# Designing a minibinder against TfoX

Our target is TfoX, a bacterial DNA transformation protein. The site combines strands and loops bearing aromatic and methionine side chains with a neighbouring region of helices and loops rich in arginine and lysine.

Target sequence: MIKGSMDMNEQQFFDYVTKFGAYQKRSMFGGIGLFQHDAMYVLVSEDRIFVRGGEELDPELLALGCEKYRHVKKQTTATVNYYDITELYEQHHPELDSIIERSIQFSVNQREFQRSAASRRLRDLPNMQLTLERMVKKAGIDDVETFMSLGAPEVFNKVRQAYGSDVDVKLLWKFAGAIEGIHWKLLQEPRKRQLLESCQQR

We start from this 75-residue, three-helix minibinder: MKLDFDLSDQEINELLEFYRSNYGLNDNQERVSWNFIEMIISEKHNEPSEVSLDDFTDDELEFLEKLKNFLEAFQ

Predicted structure:
Amino acid sequence: MIKGSMDMNEQQFFDYVTKFGAYQKRSMFGGIGLFQHDAMYVLVSEDRIFVRGGEELDPELLALGCEKYRHVKKQTTATVNYYDITELYEQHHPELDSIIERSIQFSVNQREFQRSAASRRLRDLPNMQLTLERMVKKAGIDDVETFMSLGAPEVFNKVRQAYGSDVDVKLLWKFAGAIEGIHWKLLQEPRKRQLLESCQQR
Amino acid sequence: MKLDFDLSDQEINELLEFYRSNYGLNDNQERVSWNFIEMIISEKHNEPSEVSLDDFTDDELEFLEKLKNFLEAFQ
């Protein structure tokens, strides 16, 4: 039965998975999702550890007695292709490294295979659309790579130079969200203040 | 199409991030998923959306229906 020391167990797991490569933690389903190259492969939730299945991993994980993650809401219960490996981890199961490695490889390959080899367009980013693409290009920023490297404050300042100093500050939020990969209304107030301060630099 | 979900803005963002990460989307489908978030959040806040359902092809509307069904399964 899980108790208040489970934060230490989770940290041990996070340390363990570092051997499979650098990863990012993102909030997911009230827990933590682990991502490599924008592909999720682990969910840690309520002191349980889940790994993404797929292909031959599904029957292997089922044969090991791993149950699928259930997301329980007021009116619905949803399952996704993530399997509870908590006991495998606690028992130091000899197959666990291979399972995690294959899960990462499948997840990253699927994510990268489906994305076009062609460059993404500015209008394809969150918050942007054709109108903002045109505006940003008129300000001298022609592609996603340049947009990302400049950062939202510099992009906003270039747009102000091209269109006038009374440009809506909402564009700054939209550019920041596009770079950070979120809808602009999800930006928190401290982040908005930080962005404004950055715009005031010479 | 119904854009009213019993989900917070953060939950919608996380569910669609999960979808993009786990269901093998091409670049156009990723763009459509971001347009979907814009429409949902604008509707929740009673604001004009930058995107209208009229802006989508039939194939894109079919994909939007899949996203809608996914969100509904998690509300």

All structures and binding effects here are computed, not measured. Each variant is built on the running best and compared with it.

## Helices 1 and 2 and their loops

We begin with Asn13→Gln, Asn26→Ser and Asp27→Tyr, and predicted binding is stronger. In helix 1, Gln13 still touches target Leu186, adds Ile182, and hydrogen-bonds to the backbone of Gly181 and His183. In helix 2, Tyr27 lies against target Arg115, Ser119 and Arg120, a patch the aspartate only grazes. Loop residue 26 stays peripheral. Longer reach plausibly helps, though we cannot divide the credit. All three mutations carry forward.

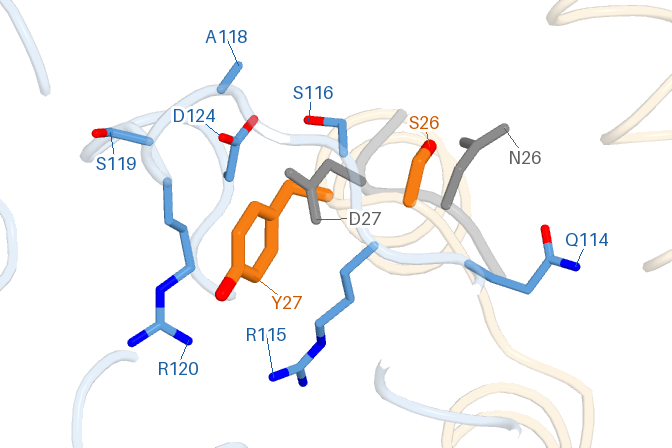
Asp27→Tyr and Asn26→Ser near target Gln114, Arg115 and Arg120, with old side chains gray, new ones orange and target residues blue. These views use one predicted model apiece and draw its polar contacts as dashes; the text goes by what most predictions agree on, which may be fewer bonds.

With Asp9→Val and Glu38→Asp, predicted binding is weaker. Val9, in helix 1, makes fuller contact with target Leu186, and Asp38, in helix 2, preserves the hydrogen bond to target His183. The cost may lie elsewhere, as binder His45 and Val51 leave target Lys185 and Gln129.

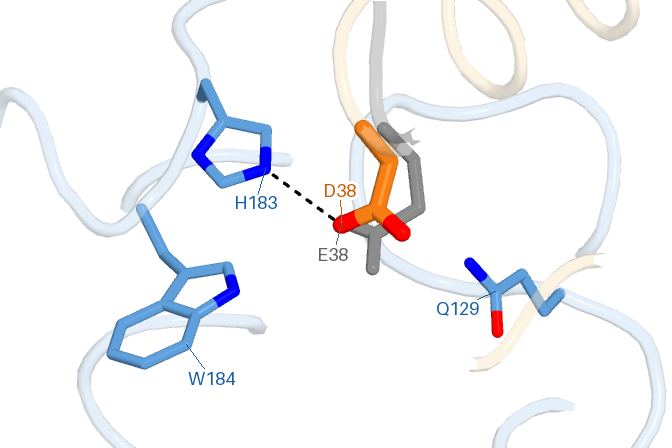
Glu38→Asp beside target Gln129, His183 and Trp184.

Now take Asp9→Val, Asn22→Phe and Glu38→Asp: predicted binding is again weaker. In helix 1, Asn22 hydrogen-bonds to target Arg52 and Tyr82. Phenylalanine trades those bonds for nonpolar contact with target Met40, Val80 and Tyr82, while binder Glu11 loses its salt bridge to target Lys73.

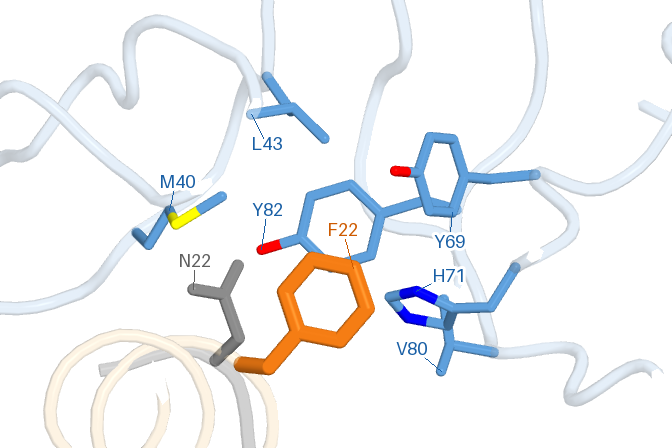
Asn22→Phe near target Met40, Val80 and Tyr82, with the old binder laid onto the new pose.

Just Asp9→Val and Asn22→Phe make predicted binding far weaker. Phe22 keeps the backbone bond to target Arg52 but lacks the bond to Tyr82, and binder Glu14 loses hydrogen bonds to target Ser27 and Phe29. Only Asp38 separates this from the previous variant, so it appears helpful in this background.

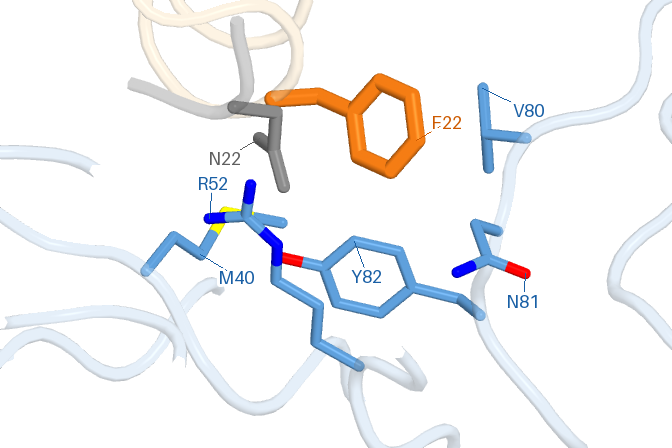
Asn22→Phe among target Arg52, Val80 and Tyr82.

Combining Asn22→Phe, Glu50→Asp and Asn69→Lys leaves predicted binding about the same. Phe22 again gives up the hydrogen bond to target Tyr82, the shorter loop residue Asp50 loses the salt bridge to target Lys174, and position 69 in helix 3 stays off the interface. The contacts don't explain this tolerance. The running best stands.

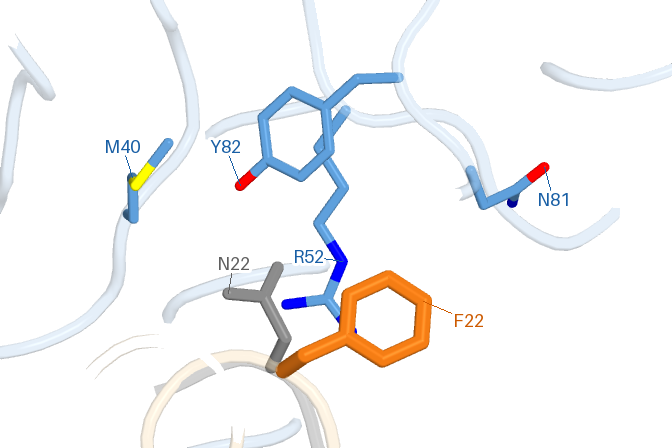
Asn22→Phe beside target Arg52, Asn81 and Tyr82.

## The target's strands and the flanking contacts

Predicted binding is far weaker with Phe18→Trp, Tyr27→Glu and Glu30→Asp. In helix 1, Phe18 nestles among target Met28, Phe29, Met40, Val80 and Tyr82; the larger tryptophan reaches Leu43 and Tyr69 but loses Met40. In helix 2, Glu27 puts negative charge near target Asp124, and Asp30 loses the glutamate's salt bridges to target Arg111 and Arg115. Any of these could contribute.

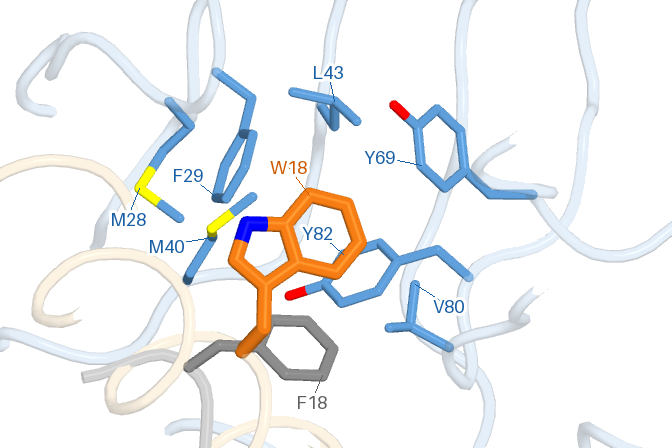
Phe18→Trp among target Met28, Phe29, Met40 and Tyr82.

Next come Leu7→Tyr, Glu17→Leu and Phe74→Tyr, with weaker predicted binding. Leucine in helix 1 cannot replace Glu17's salt bridge to target Arg26. In helix 3, Tyr74 keeps target His71 and Ala78 but loses Val80, while loop position 7 goes from brushing target Lys73 to having no steady partner.

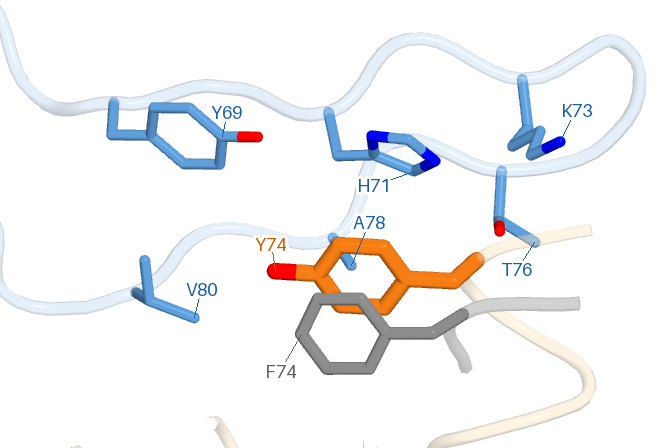
Phe74→Tyr near target His71, Ala78 and Val80.

Pair Leu7→Gln with Gln13→Leu, and predicted binding is much weaker. Position 7 has little contact to lose. Leu13 rests against target His183 and Leu186, but lacks the amide with which glutamine bonds to the target backbone. That suggests position 13 needs polar chemistry as well as bulk.

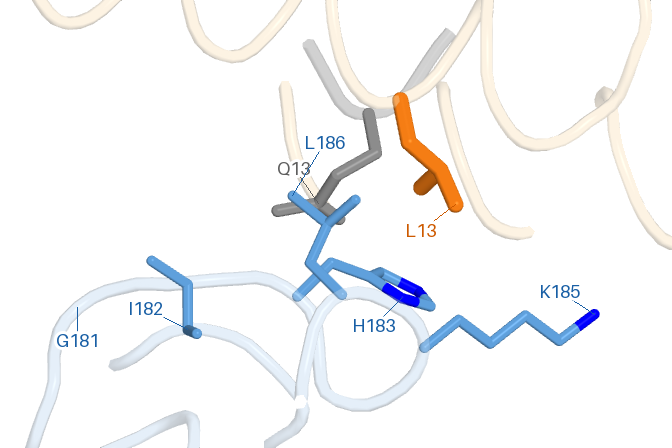
Gln13→Leu beside target Gly181, His183 and Leu186.

Leu7→Glu, Phe18→Val and Glu50→Tyr also give far weaker predicted binding. The small Val18 retains only target Phe29 and Val80. Tyr50 swaps the salt bridge for a patch around target Leu132 and Met135, and Glu7 finds no steady contact. The whole binder shifts, and its Gln13 loses its bonds to the target backbone.

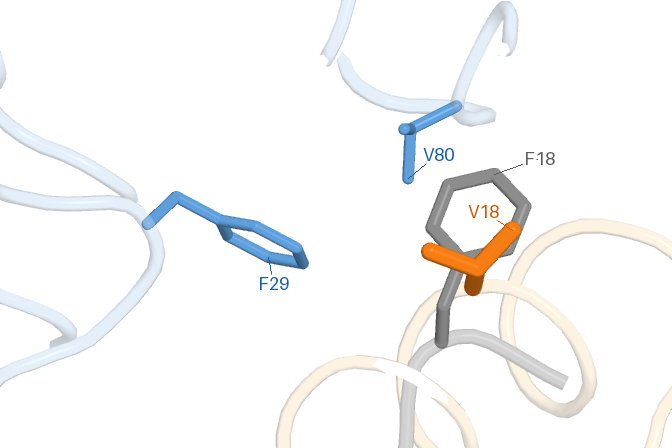
Phe18→Val near target Phe29 and Val80, with the old binder laid onto the new pose.

For Leu25→Gln, Glu38→Thr and Phe74→Asp, predicted binding is far weaker. The binder cannot be placed reliably, so we have only the old contacts: loop residue Leu25 is marginal, Glu38 bonds to target His183, and Phe74 covers target His71, Ala78 and Val80. A charge on that largely nonpolar patch may be costly.

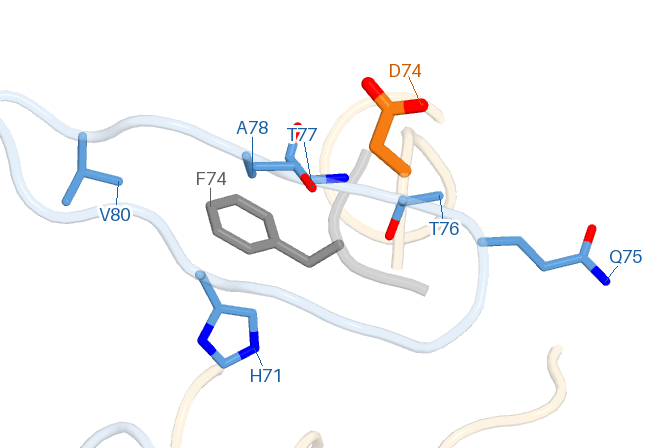
Phe74→Asp near target His71, Ala78 and Val80, with the variant laid onto the earlier pose.

Introducing Leu15→Lys, Ser21→Arg and Ile41→Gln makes predicted binding much weaker, again with no trustworthy placement. In the running best, Leu15 and Ser21 of helix 1 meet target Phe29 and Phe35, and Ile41 of helix 2 meets target His183 and Lys185. Long, charged or polar replacements probably suit these close contacts poorly.

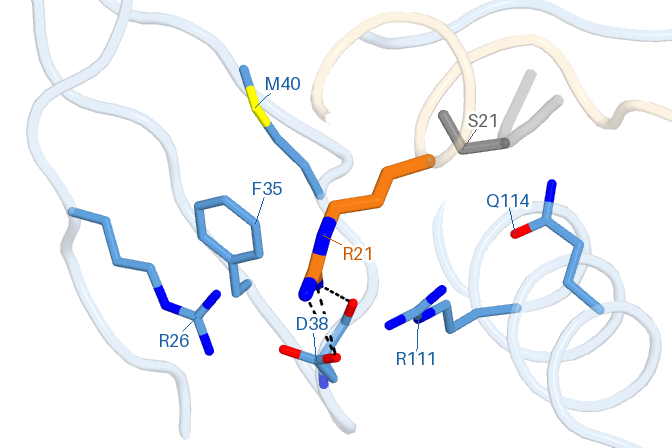
Ser21→Arg with target Arg26, Phe35 and Arg111.

## Around target His183

With Gln13→Glu, Glu30→Asp and Ile37→Asn, predicted binding is far weaker. The binder shifts, Glu13 loses its hold, and helix 2 residue 37 leaves target His183. Asp30 exchanges the arginine salt bridges for a hydrogen bond to target Gln114. Unlike glutamine, charged glutamate cannot donate a hydrogen bond, which may matter at position 13.

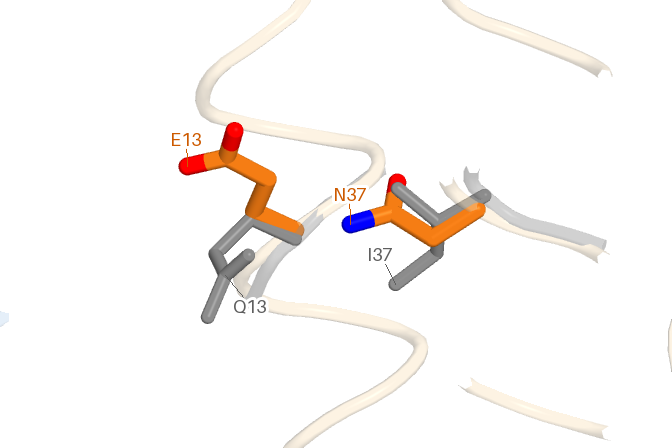
Gln13→Glu and Ile37→Asn, with the old binder laid onto the new pose.

With Tyr23→His and Glu38→Asp, predicted binding is stronger. Loop residue His23 just grazes target Gln110, where tyrosine has no steady contact, and Asp38 keeps the bond to target His183. These small differences don't explain the gain, although it agrees with our earlier hint about Asp38. Both mutations join the running best.

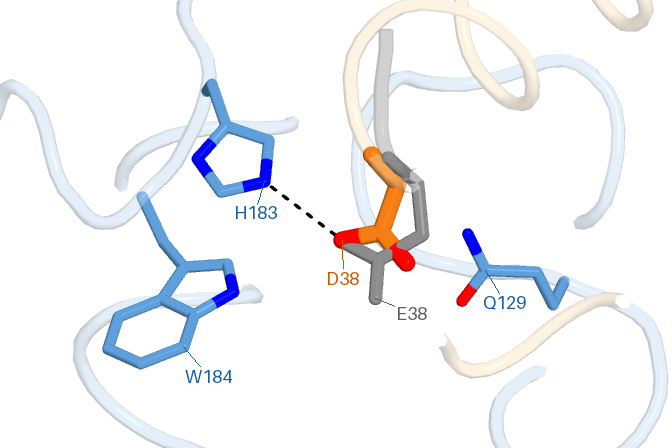
Glu38→Asp with target Gln129, His183 and Trp184.

## Helix 1 against target Phe35, Arg52 and Tyr82

Phe18→Thr with Ser21→Ala yields weaker predicted binding. Ala21 keeps target Phe35 and adds Met40, but Thr18 only skims target Met28 and Phe29. Taking the ring out of that hydrophobic cluster seems the likelier cause.

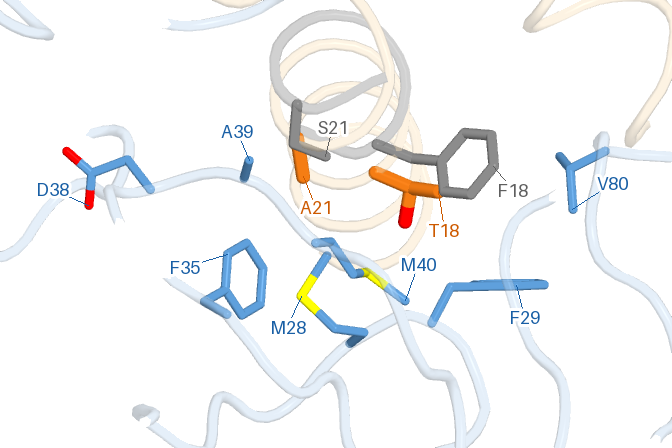
Phe18→Thr and Ser21→Ala near target Met28, Phe29 and Phe35.

On this running best, Asn22→Phe and Glu50→Asp weaken predicted binding. Asp50 holds the salt bridge to target Lys174 this time, but leaves Gln129. Phe22 keeps its backbone bond while losing asparagine's side-chain hydrogen bonds to target Arg52 and Tyr82.

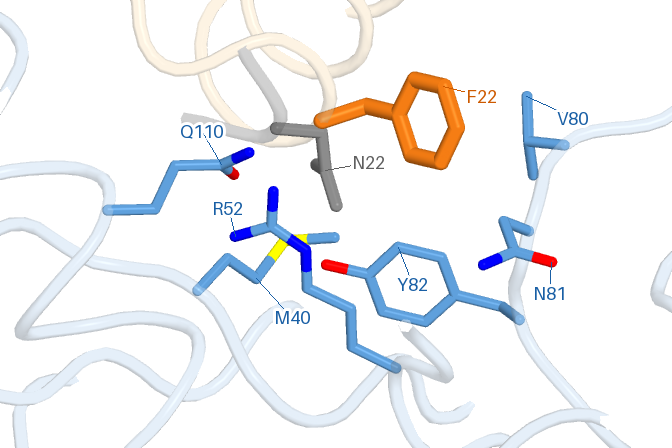
Asn22→Phe near target Arg52, Val80 and Tyr82.

After Gln10→Arg, Ser21→Ala and Asn28→Asp, predicted binding is essentially unchanged. Position 10 stays at the fringe near target Leu186, and Ala21 still meets target Phe35. In helix 2, Asp28 turns a hydrogen bond with target Arg121 into a salt bridge, but sits near the like-charged target Asp124; those effects may cancel. None of these mutations is kept.

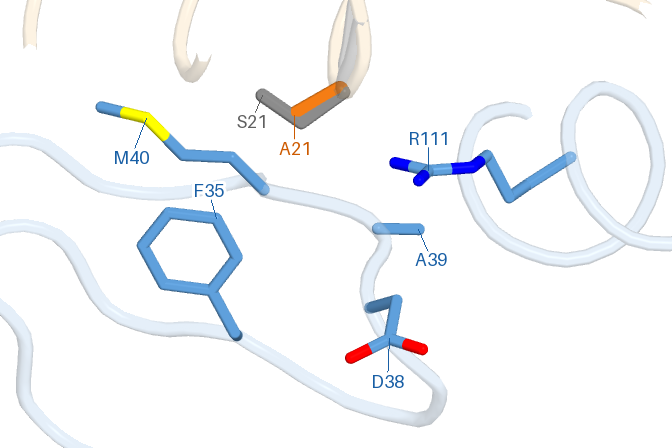
Ser21→Ala beside target Phe35 and Met40.

Put Gln10→Arg, Asn22→Phe and Glu50→Asp together, and predicted binding is weaker. Arg10 remains peripheral and Asp50 keeps its salt bridge. Once more, position 22 loses its side-chain hydrogen bonds, and binder Glu11 parts from target Lys73.

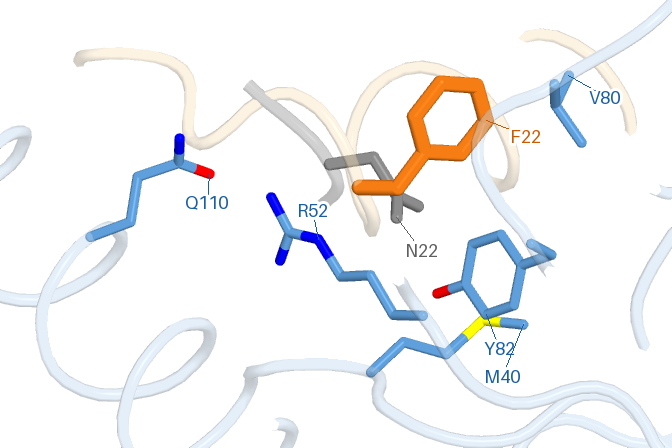
Asn22→Phe with target Met40, Arg52 and Tyr82.

Tyr19→Phe and Asn22→Phe likewise give weaker predicted binding. Position 19 has no steady target contact either way. Phe22 touches target Val80, Asn81 and Tyr82, yet this packing apparently does not make up for the hydrogen bonds lost here and at binder Glu14.

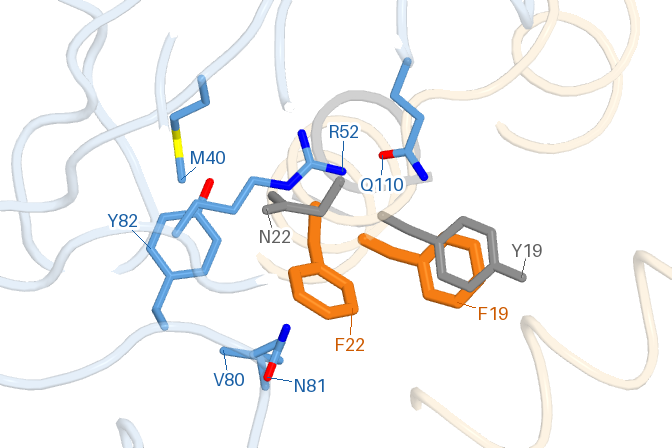
Tyr19→Phe and Asn22→Phe with target Arg52, Val80 and Tyr82.

## The whole interface

Our overall best carries Asn13→Gln, Tyr23→His, Asn26→Ser, Asp27→Tyr and Glu38→Asp. Its predicted binding is far stronger than the starting design's, and its interface is modelled with confidence.

Final sequence: MKLDFDLSDQEIQELLEFYRSNHGLSYNQERVSWNFIDMIISEKHNEPSEVSLDDFTDDELEFLEKLKNFLEAFQ

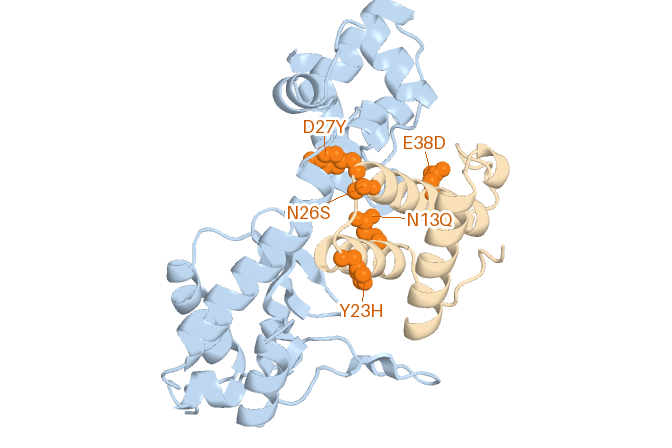
The final complex, with the target pale blue, the binder pale orange and side chains that differ from the start as orange spheres.

So what does TfoX want? Since mutations come in groups, our reading of each position is an inference. On helix 1, the predictions favor phenylalanine at 18 for the hydrophobic cluster, glutamine at 13 for the target backbone, and asparagine at 22 for target Arg52 and Tyr82. On helix 2, they favor tyrosine at 27 along the target's arginines, and an acid at 38, apparently best as aspartate. Nonpolar side chains at binder positions 15, 34, 37, 41 and 74 complete the packing, although Trp34 is never varied, and glutamates at 17, 30 and 50 reach the target's positive charges.

The predictions argue against resizing binder Phe18, replacing the hydrogen-bonding amides at 13 and 22 with hydrophobic groups, shortening Glu30, or putting charged and polar groups where nonpolar side chains meet the target.